User: The target is a UPAR/Ly6 domain-containing protein from Vespertilionidae.

Target sequence: ALRCFKCDLLNATGVCEHGEGSCQAMGSQECFLRKVYEDDRFQYGYQGCRDLCISMFILKPNTLVTIECCHDVSFCNRL

Starting nanobody, numbered sequentially along the chain: EVQLVESGGGVVQPGGSLRLSCVASRIGYTIRLAAWYRQTPGNQRDWLATINREGQIQYADSVKGRFTVSRDNAKNTVYLQMNSLRPEDTALYYCRDMLDNYWGQGTLVTVSS

Predicted starting complex, target first:
């Protein structure tokens, strides 16, 4: 079974401030990591288990938002 | 500890084409969110294009239609095809992994008669 990191708020230093734990990916869920960068610096993120996860990025002049999905190994959604 | 290595730069006449390549120095390292930048003397680096592992791409307006970014995931190589080159494209071209913030040392492209 696939297990993932769970964190409702990762801070800029990579420490989980809220909702730390793990989740079991059920059915078609994958491990999920969303990261927000401002001015090339990581600001905050989220980890969990998600249905219909699609890896993607949004790039604006000062902001990068990434979503990474994985299912190859448990806890693949690490920073 | 990971070094990105660009290649394919050189001297080309206006209207010509070049293809740049970018690889990582470490075996097993995957370039996840690859970007190309260029820099002229006295200026900040300009973003040109970004491609992720899944093939999603964004281009800067200044190069859209003339430059094409691509990747070969089996070879862990990222490419920049530059067509219809102009003298103002003369610059040092850099490859970057935007997620782990690794940069290459750059490859020089000169467009001149």
């Amino acid at each position: 079974a696939l297990r993932c990191f769970k964190c409702d708020l990762l801070n800029a230093t990579g420490v989980c401030e809220h909702g730390e734990g793990s989740c079991q990916a059920m059915g078609s869920q994958e491990c999920f990591l969303r990261k927000v960068y401002e001015d090339d610096r990581f600001q905050y993120g989220y980890q969990g288990c998600r249905d219909l996860c699609i890896s993607m990025f949004i790039l604006k002049p000062n902001t990068l938002v990434t979503i990474e999905c994985c299912h190859d190994v448990s806890f693949c959604n690490r920073l | 500890e990971v070094q990105l290595v660009e290649s394919g730069g050189g001297v080309v006449q206006p209207g010509g084409s070049l293809r740049l390549s970018c690889v990582a120095s470490r075996i097993g390292y995957t370039i996840r969110l690859a970007a190309w930048y260029r820099q002229t003397p006295g200026n900040q680096r300009d973003w040109l294009a970004t491609i992720n592992r899944e093939g999603q791409i964004q281009y800067a307006d200044s190069v859209k239609g003339r430059f094409t970014v691509s990747r070969d995931n089996a070879k862990n190589t990222v490419y920049l095809q530059m067509n219809s080159l102009r003298p103002e494209d003369t610059a040092l071209y850099y490859c970057r992994d935007m997620l782990d913030n690794y940069w290459g040392q750059g490859t020089l492209v000169t467009v001149s008669s």

Expert: All structures and binding effects described here are computed, not measured.

User: What happens if the binder's Leu33 and Leu99 both change to Ala?

Expert: This candidate ranks far worse, with no reliable pose. Leu33 in CDR1 rests against the target's Phe57 and Leu64, and Leu99 in CDR3 against its Thr66. Alanine is probably too short to preserve that packing. The starting sequence remains the working design.

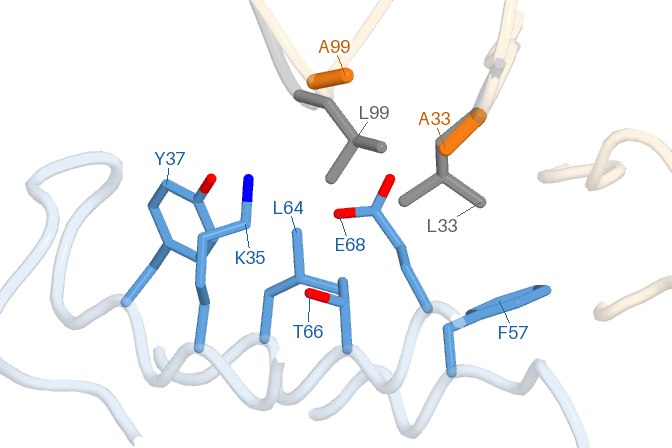
Leu33 and Leu99 to Ala, overlaid on the earlier pose, with old side chains gray, new ones orange and target residues, including Phe57, Leu64 and Thr66, blue. These views use one predicted model apiece and draw its polar contacts as dashes; only those that persist from model to model count as bonds in the text.

User: What about Gln56 to Asn with Met98 to Phe?

Expert: It underperforms badly in silico, and its placement is uncertain. Gln56 in CDR2 packs against the target's Met56 and Phe57 and hydrogen-bonds to the Phe57 backbone, while Met98 in CDR3 meets target Leu59 and Leu64. The shorter amide may fall short, or the rigid ring may fit poorly.

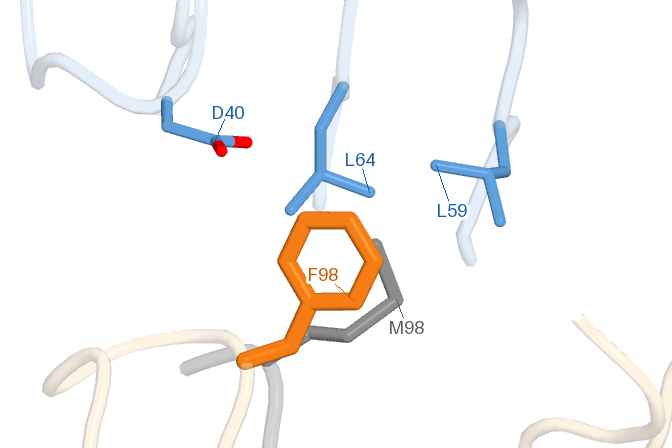
Met98 to Phe, with target Asp40, Leu59 and Leu64.

User: And Thr50 to Met, Arg96 to Val and Leu99 to Val?

Expert: The result is a much poorer predicted binder, without a dependable pose. Valine cannot reproduce the salt bridge from Arg96 in CDR3 to target Asp40. The other changes may disturb packing, by Thr50 in CDR2 against target Phe57 and by Leu99 against target Thr66.

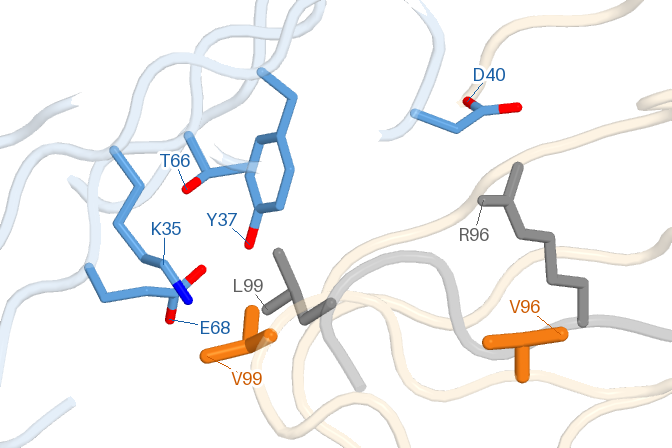
Arg96 and Leu99 to Val, with target Tyr37, Asp40 and Thr66.

User: How does Arg32 to Asn with Glu54 to Leu fare?

Expert: It ranks far worse. In CDR1, Arg32 sits near the target's similarly charged Lys35 but forms a salt bridge with its Glu68; asparagine makes no lasting contact. Leu54 in CDR2 touches target Ser55 as glutamate does, yet binder Gln56 and Gln58 lose their hydrogen bonds to the target backbone.

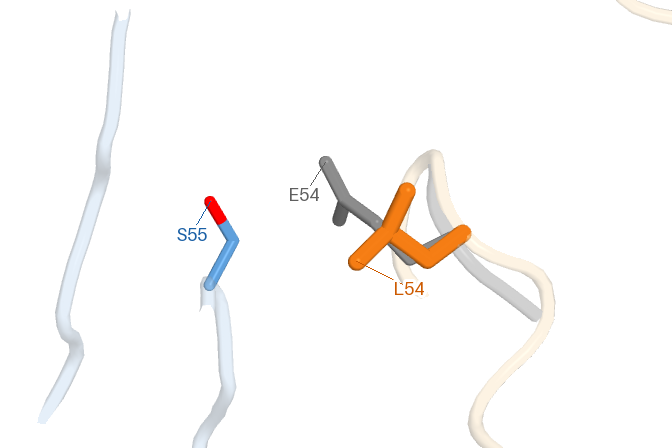
Glu54 to Leu, with target Ser55.

User: What do Ala34 to Gly and Asp100 to Arg do?

Expert: Together they outperform the start in silico, giving a new working design. Neither position, in CDR1 and CDR3 respectively, steadily touches the target before or after, so the effect may be indirect. Binder Leu99 gains packing against target Tyr37 and a backbone hydrogen bond to it, and binder Glu54 now hydrogen-bonds to target Ser55.

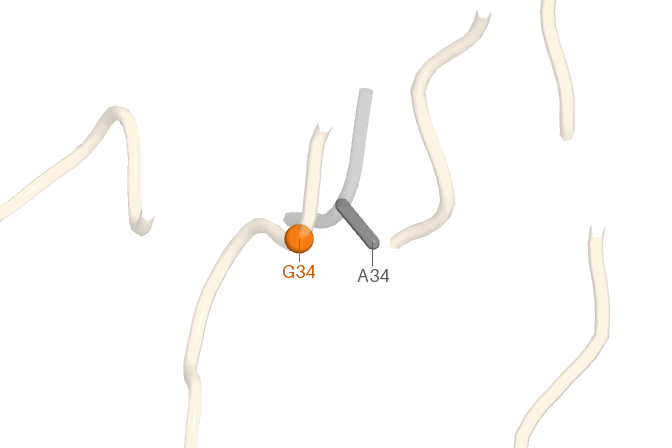
Ala34 to Gly, with no target residue near enough to draw.

User: Suppose the binder's Leu33 changes to Ala and Arg96 to Gln?

Expert: Expect a far weaker binder, and no trustworthy pose. Alanine offers less hydrophobic surface to target Phe57 and Leu64, and neutral glutamine cannot form the salt bridge with target Asp40. Either could be responsible.

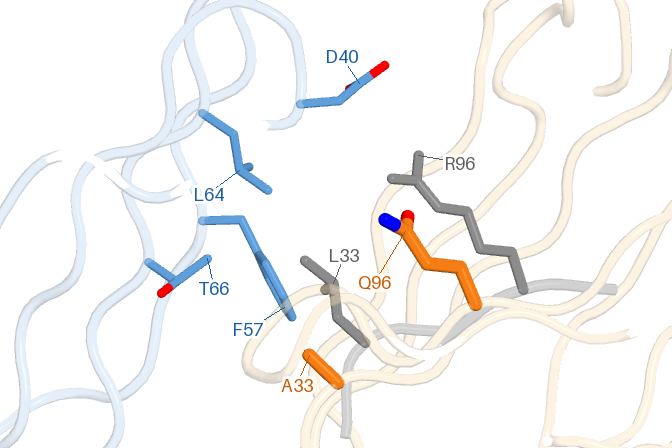
Leu33 to Ala and Arg96 to Gln, with target Asp40, Phe57 and Leu64.

User: What about Leu33 to Ile, Glu54 to Met and Gln58 to Arg?

Expert: These are predicted to destabilize the complex severely, leaving its arrangement unresolved. Isoleucine presents a different shape to target Phe57 and Leu64, and methionine is ill suited to Glu54's hydrogen bond with target Ser55. Arginine may be too long to mimic Gln58 in CDR2, which bonds to the target's Leu59 backbone.

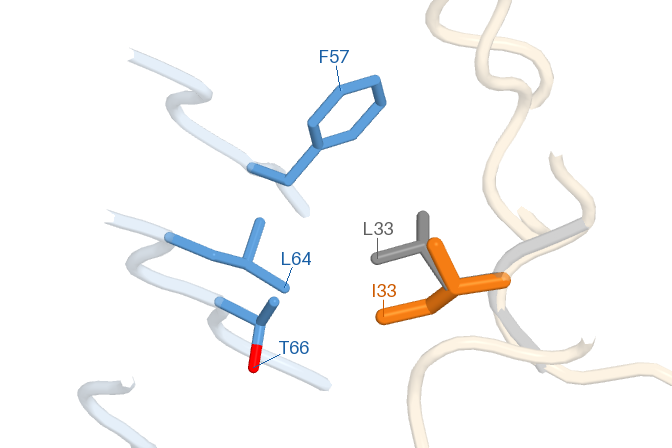
Leu33 to Ile, overlaid on the earlier pose, with target Phe57, Leu64 and Thr66.

User: And Glu54 to Ser with Leu99 to Phe?

Expert: This candidate ranks better and becomes the working design. Leu99 lies against target Tyr37, Thr66 and Glu68, whereas the larger ring meets the target's Leu33, Lys35, Glu68 and Leu79, with backbone hydrogen bonds to Lys35 and Tyr37. That may offset Ser54 only grazing target Ser55. Binder Arg32 also moves clear of Lys35 and bonds to the target's Arg78 backbone, while Gln58 switches its backbone partner from target Leu59 to Phe57.

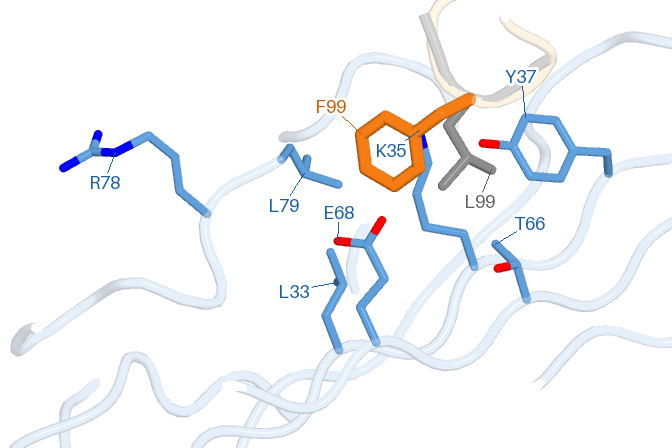
Leu99 to Phe, with target Leu33, Lys35, Tyr37, Glu68 and Leu79.

User: What comes of Thr30 to Ser, Gln56 to Leu and Phe99 to Ile?

Expert: They yield a better predicted binder, so all carry into the working design. Leu56 gives up glutamine's hydrogen bond but still packs against target Met56 and Phe57, plausible partners for a hydrophobic side chain. Ile99 covers less ground than the ring, touching target Thr66 and Glu68 and keeping its backbone bond to Tyr37. Gln58 bonds to the target's Leu59 backbone again, and position 30 in CDR1 has no steady contact either way. No single change can take the credit.

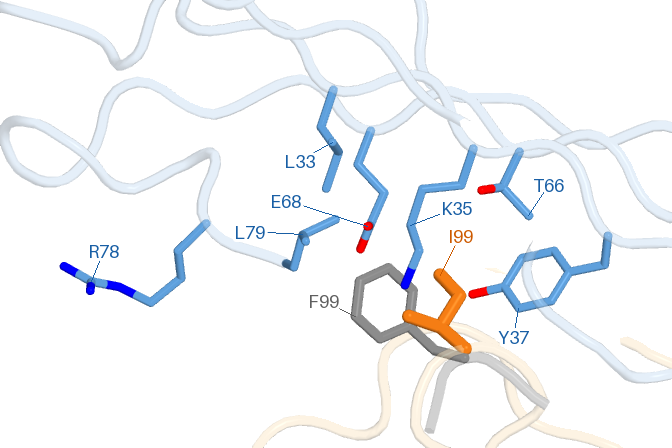
Phe99 to Ile, with target Lys35, Tyr37, Thr66 and Glu68.

User: How about Arg32 to Asn with Leu33 to Glu?

Expert: The candidate ranks far below the working design and has no convincing pose. It removes the charge paired with target Glu68 and puts an acid where leucine meets target Phe57 and Leu64, probably a costly place to bury one.

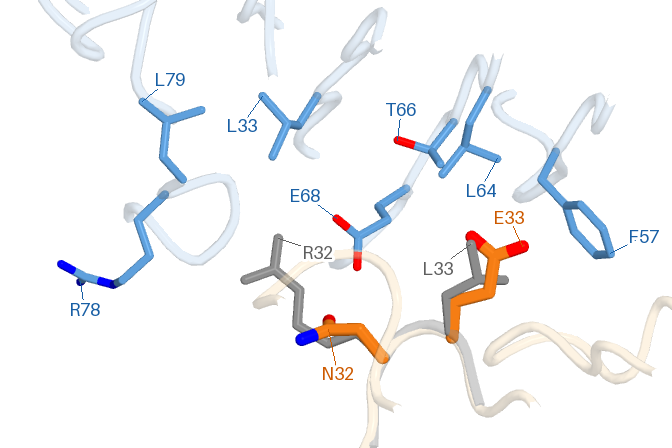
Arg32 to Asn and Leu33 to Glu, overlaid on the earlier pose, with target Phe57, Leu64 and Glu68.

User: And Leu33 to Phe, Asn52 to Asp and Ile99 to Tyr?

Expert: It is expected to be a much weaker binder, with uncertain placement. Phe33 may crowd target Phe57 and Leu64, and Asp52 adds charge where CDR2 touches Phe57. Tyr99 replaces packing against target Thr66 and Glu68, though a ring at 99 is tolerated in an earlier candidate.

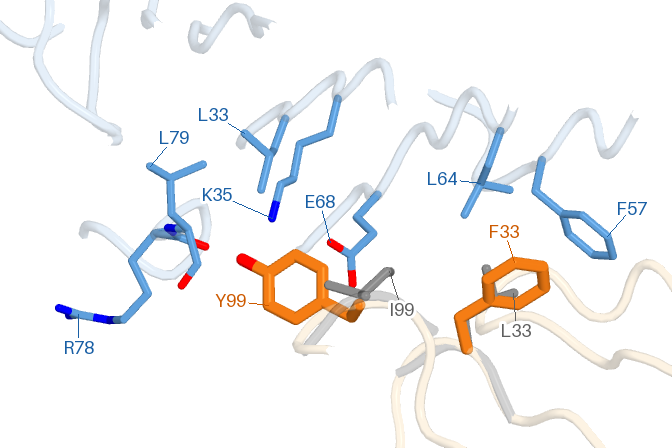
Leu33 to Phe and Ile99 to Tyr, overlaid on the earlier pose, with target Phe57, Leu64 and Glu68.

User: What happens with Arg32 to Lys and Leu56 to Ile?

Expert: The pair underperforms heavily in silico. Lysine keeps the charge but not the salt bridge to target Glu68, and Ile56 retains target Phe57 but loses Met56. Binder Ile99 also loses its hold on target Tyr37 and Glu68.

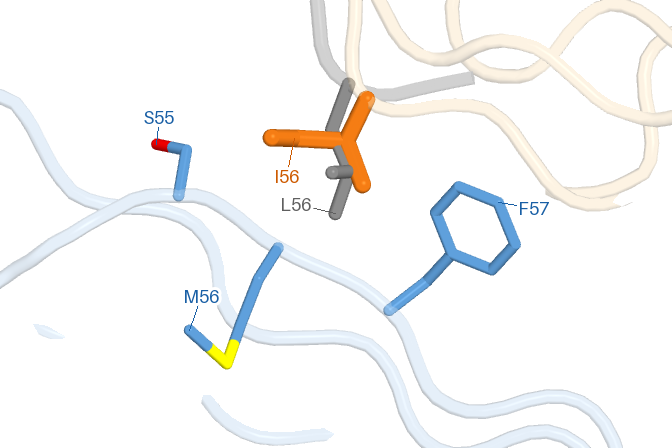
Leu56 to Ile, with target Ser55, Met56 and Phe57.

User: What about the binder's Ile57 to Leu and Arg100 to Lys?

Expert: It ranks about the same, and the working design stands. Before and after, position 57 in CDR2 only brushes target Phe57, and position 100 target Leu79. Conservative changes at the rim plausibly matter little.

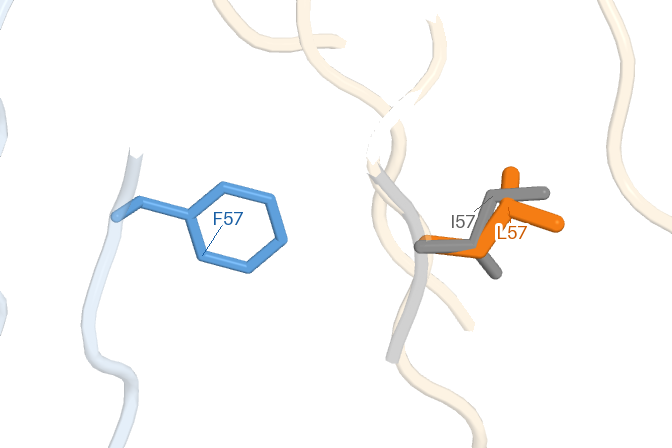
Binder Ile57 to Leu, with target Phe57.

User: And Leu56 to Tyr with Arg96 to Tyr?

Expert: This is a far poorer predicted binder. Tyr56 still packs against target Met56 and Phe57, but Tyr96 trades the salt bridge with target Asp40 for a glancing contact. Binder Met98 also leaves target Leu64, and Ile99 loses its bond to target Tyr37 despite now packing against it.

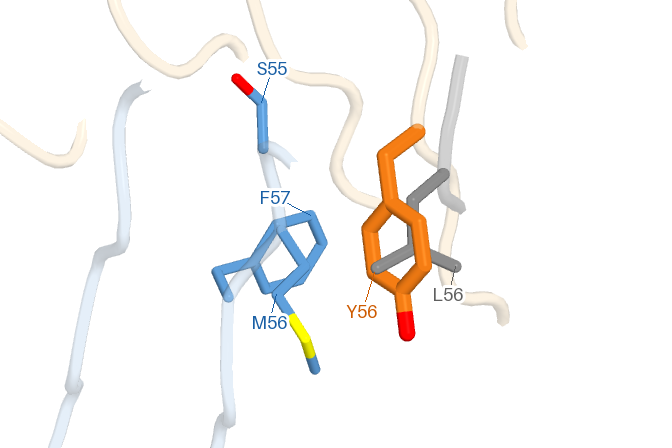
Leu56 to Tyr, with target Ser55, Met56 and Phe57.

User: How do Arg53 to Asn and Leu56 to Trp fare?

Expert: They rank far worse. Position 53 in CDR2 makes no steady contact either way, while Trp56 adds target Ile54 and a hydrogen bond to the Phe57 backbone. However, binder Ile99 loses target Tyr37, Thr66 and Glu68, and Arg32 nears the target's positive Lys35. Gains around CDR2 may come at CDR3's expense.

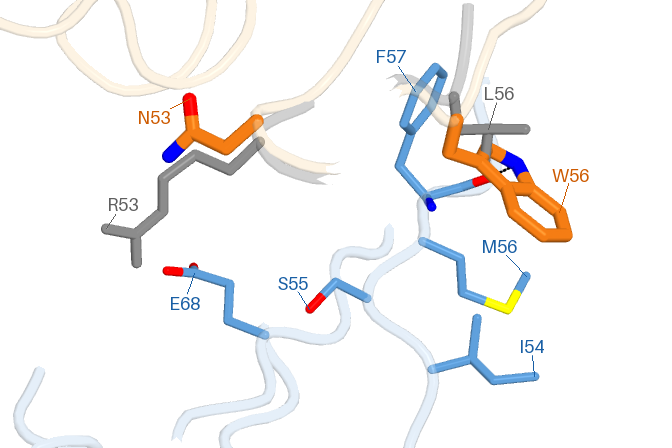
Arg53 to Asn and Leu56 to Trp, with target Ile54, Met56, Phe57 and Glu68.

User: What about Arg32 to Asn with Leu56 to Ile?

Expert: The prediction is a strongly destabilized complex. Asn32 has only slight contact with target Glu68 in place of the salt bridge, and Ile56 again misses target Met56. Binder Ile99 now packs against target Tyr37 but loses both its bond to it and contact with Glu68.

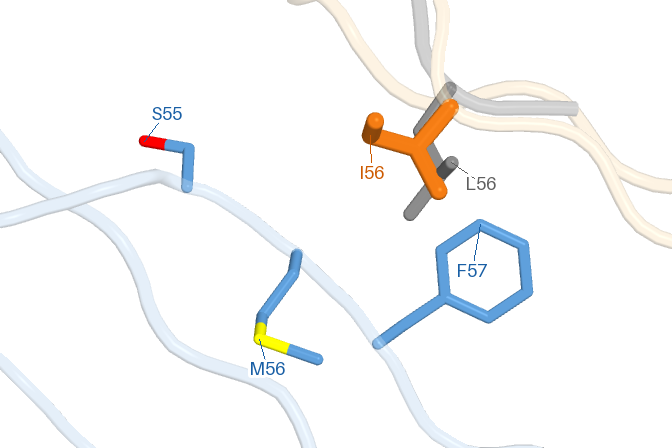
Leu56 to Ile, with target Ser55, Met56 and Phe57.

User: And Asn52 to Ile with Gln58 to Trp?

Expert: It underperforms by a wide margin in silico, with no reliable pose. Both original amides lie against target Phe57, and Gln58 bonds to the target's Leu59 backbone. Branching or bulk may disrupt that fit.

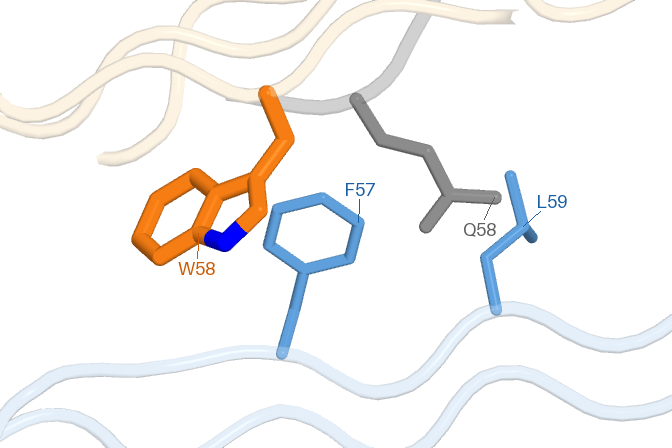
Gln58 to Trp, with target Phe57 and Leu59.

User: What do Arg32 to Lys, Asn52 to Val and Gln58 to Ile give?

Expert: They give a much poorer predicted binder whose position is unclear. Lysine may again miss target Glu68, valine alters the surface facing target Phe57, and isoleucine's side chain cannot hydrogen-bond to the target's Leu59 backbone.

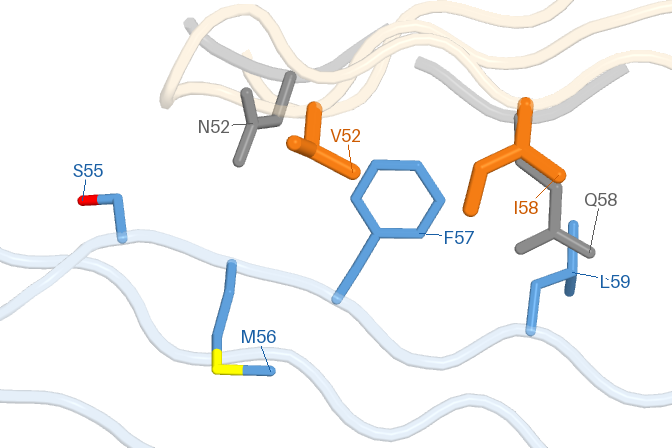
Asn52 to Val and Gln58 to Ile, overlaid on the earlier pose, with target Phe57 and Leu59.

User: Which design is best overall, and what does this target want?

Expert: The working design, with Thr30 to Ser, Ala34 to Gly, Glu54 to Ser, Gln56 to Leu, Leu99 to Ile and Asp100 to Arg, ranks far better than the start and has a confidently predicted interface.

Final sequence: EVQLVESGGGVVQPGGSLRLSCVASRIGYSIRLGAWYRQTPGNQRDWLATINRSGLIQYADSVKGRFTVSRDNAKNTVYLQMNSLRPEDTALYYCRDMIRNYWGQGTLVTVSS

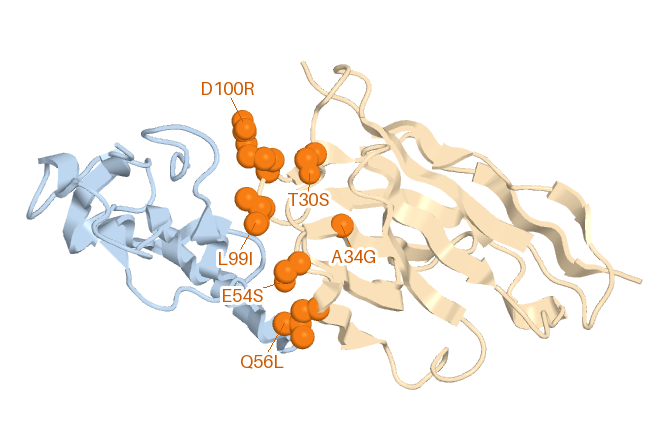
The final complex, with the target pale blue, the binder pale orange and side chains that differ from the start as orange spheres.

The predictions favor close packing on the target's hydrophobic strand residues Met56, Phe57, Leu59 and Leu64. The binder supplies this through Leu33, Leu56, Met98 and framework Trp47, with the small Thr50 and Asn52 against Phe57 and the Gln58 amide bonding to the Leu59 backbone. They also favor arginines at binder 32 and 96, paired with target Glu68 and Asp40, and a hydrophobic residue at 99, such as isoleucine, whose backbone bonds to target Tyr37.

They argue against replacing those arginines, even with lysine at 32, against altering binder Leu33, Asn52 or Gln58, and against isoleucine or large rings at 56. Because every candidate combines changes, these are patterns rather than isolated effects.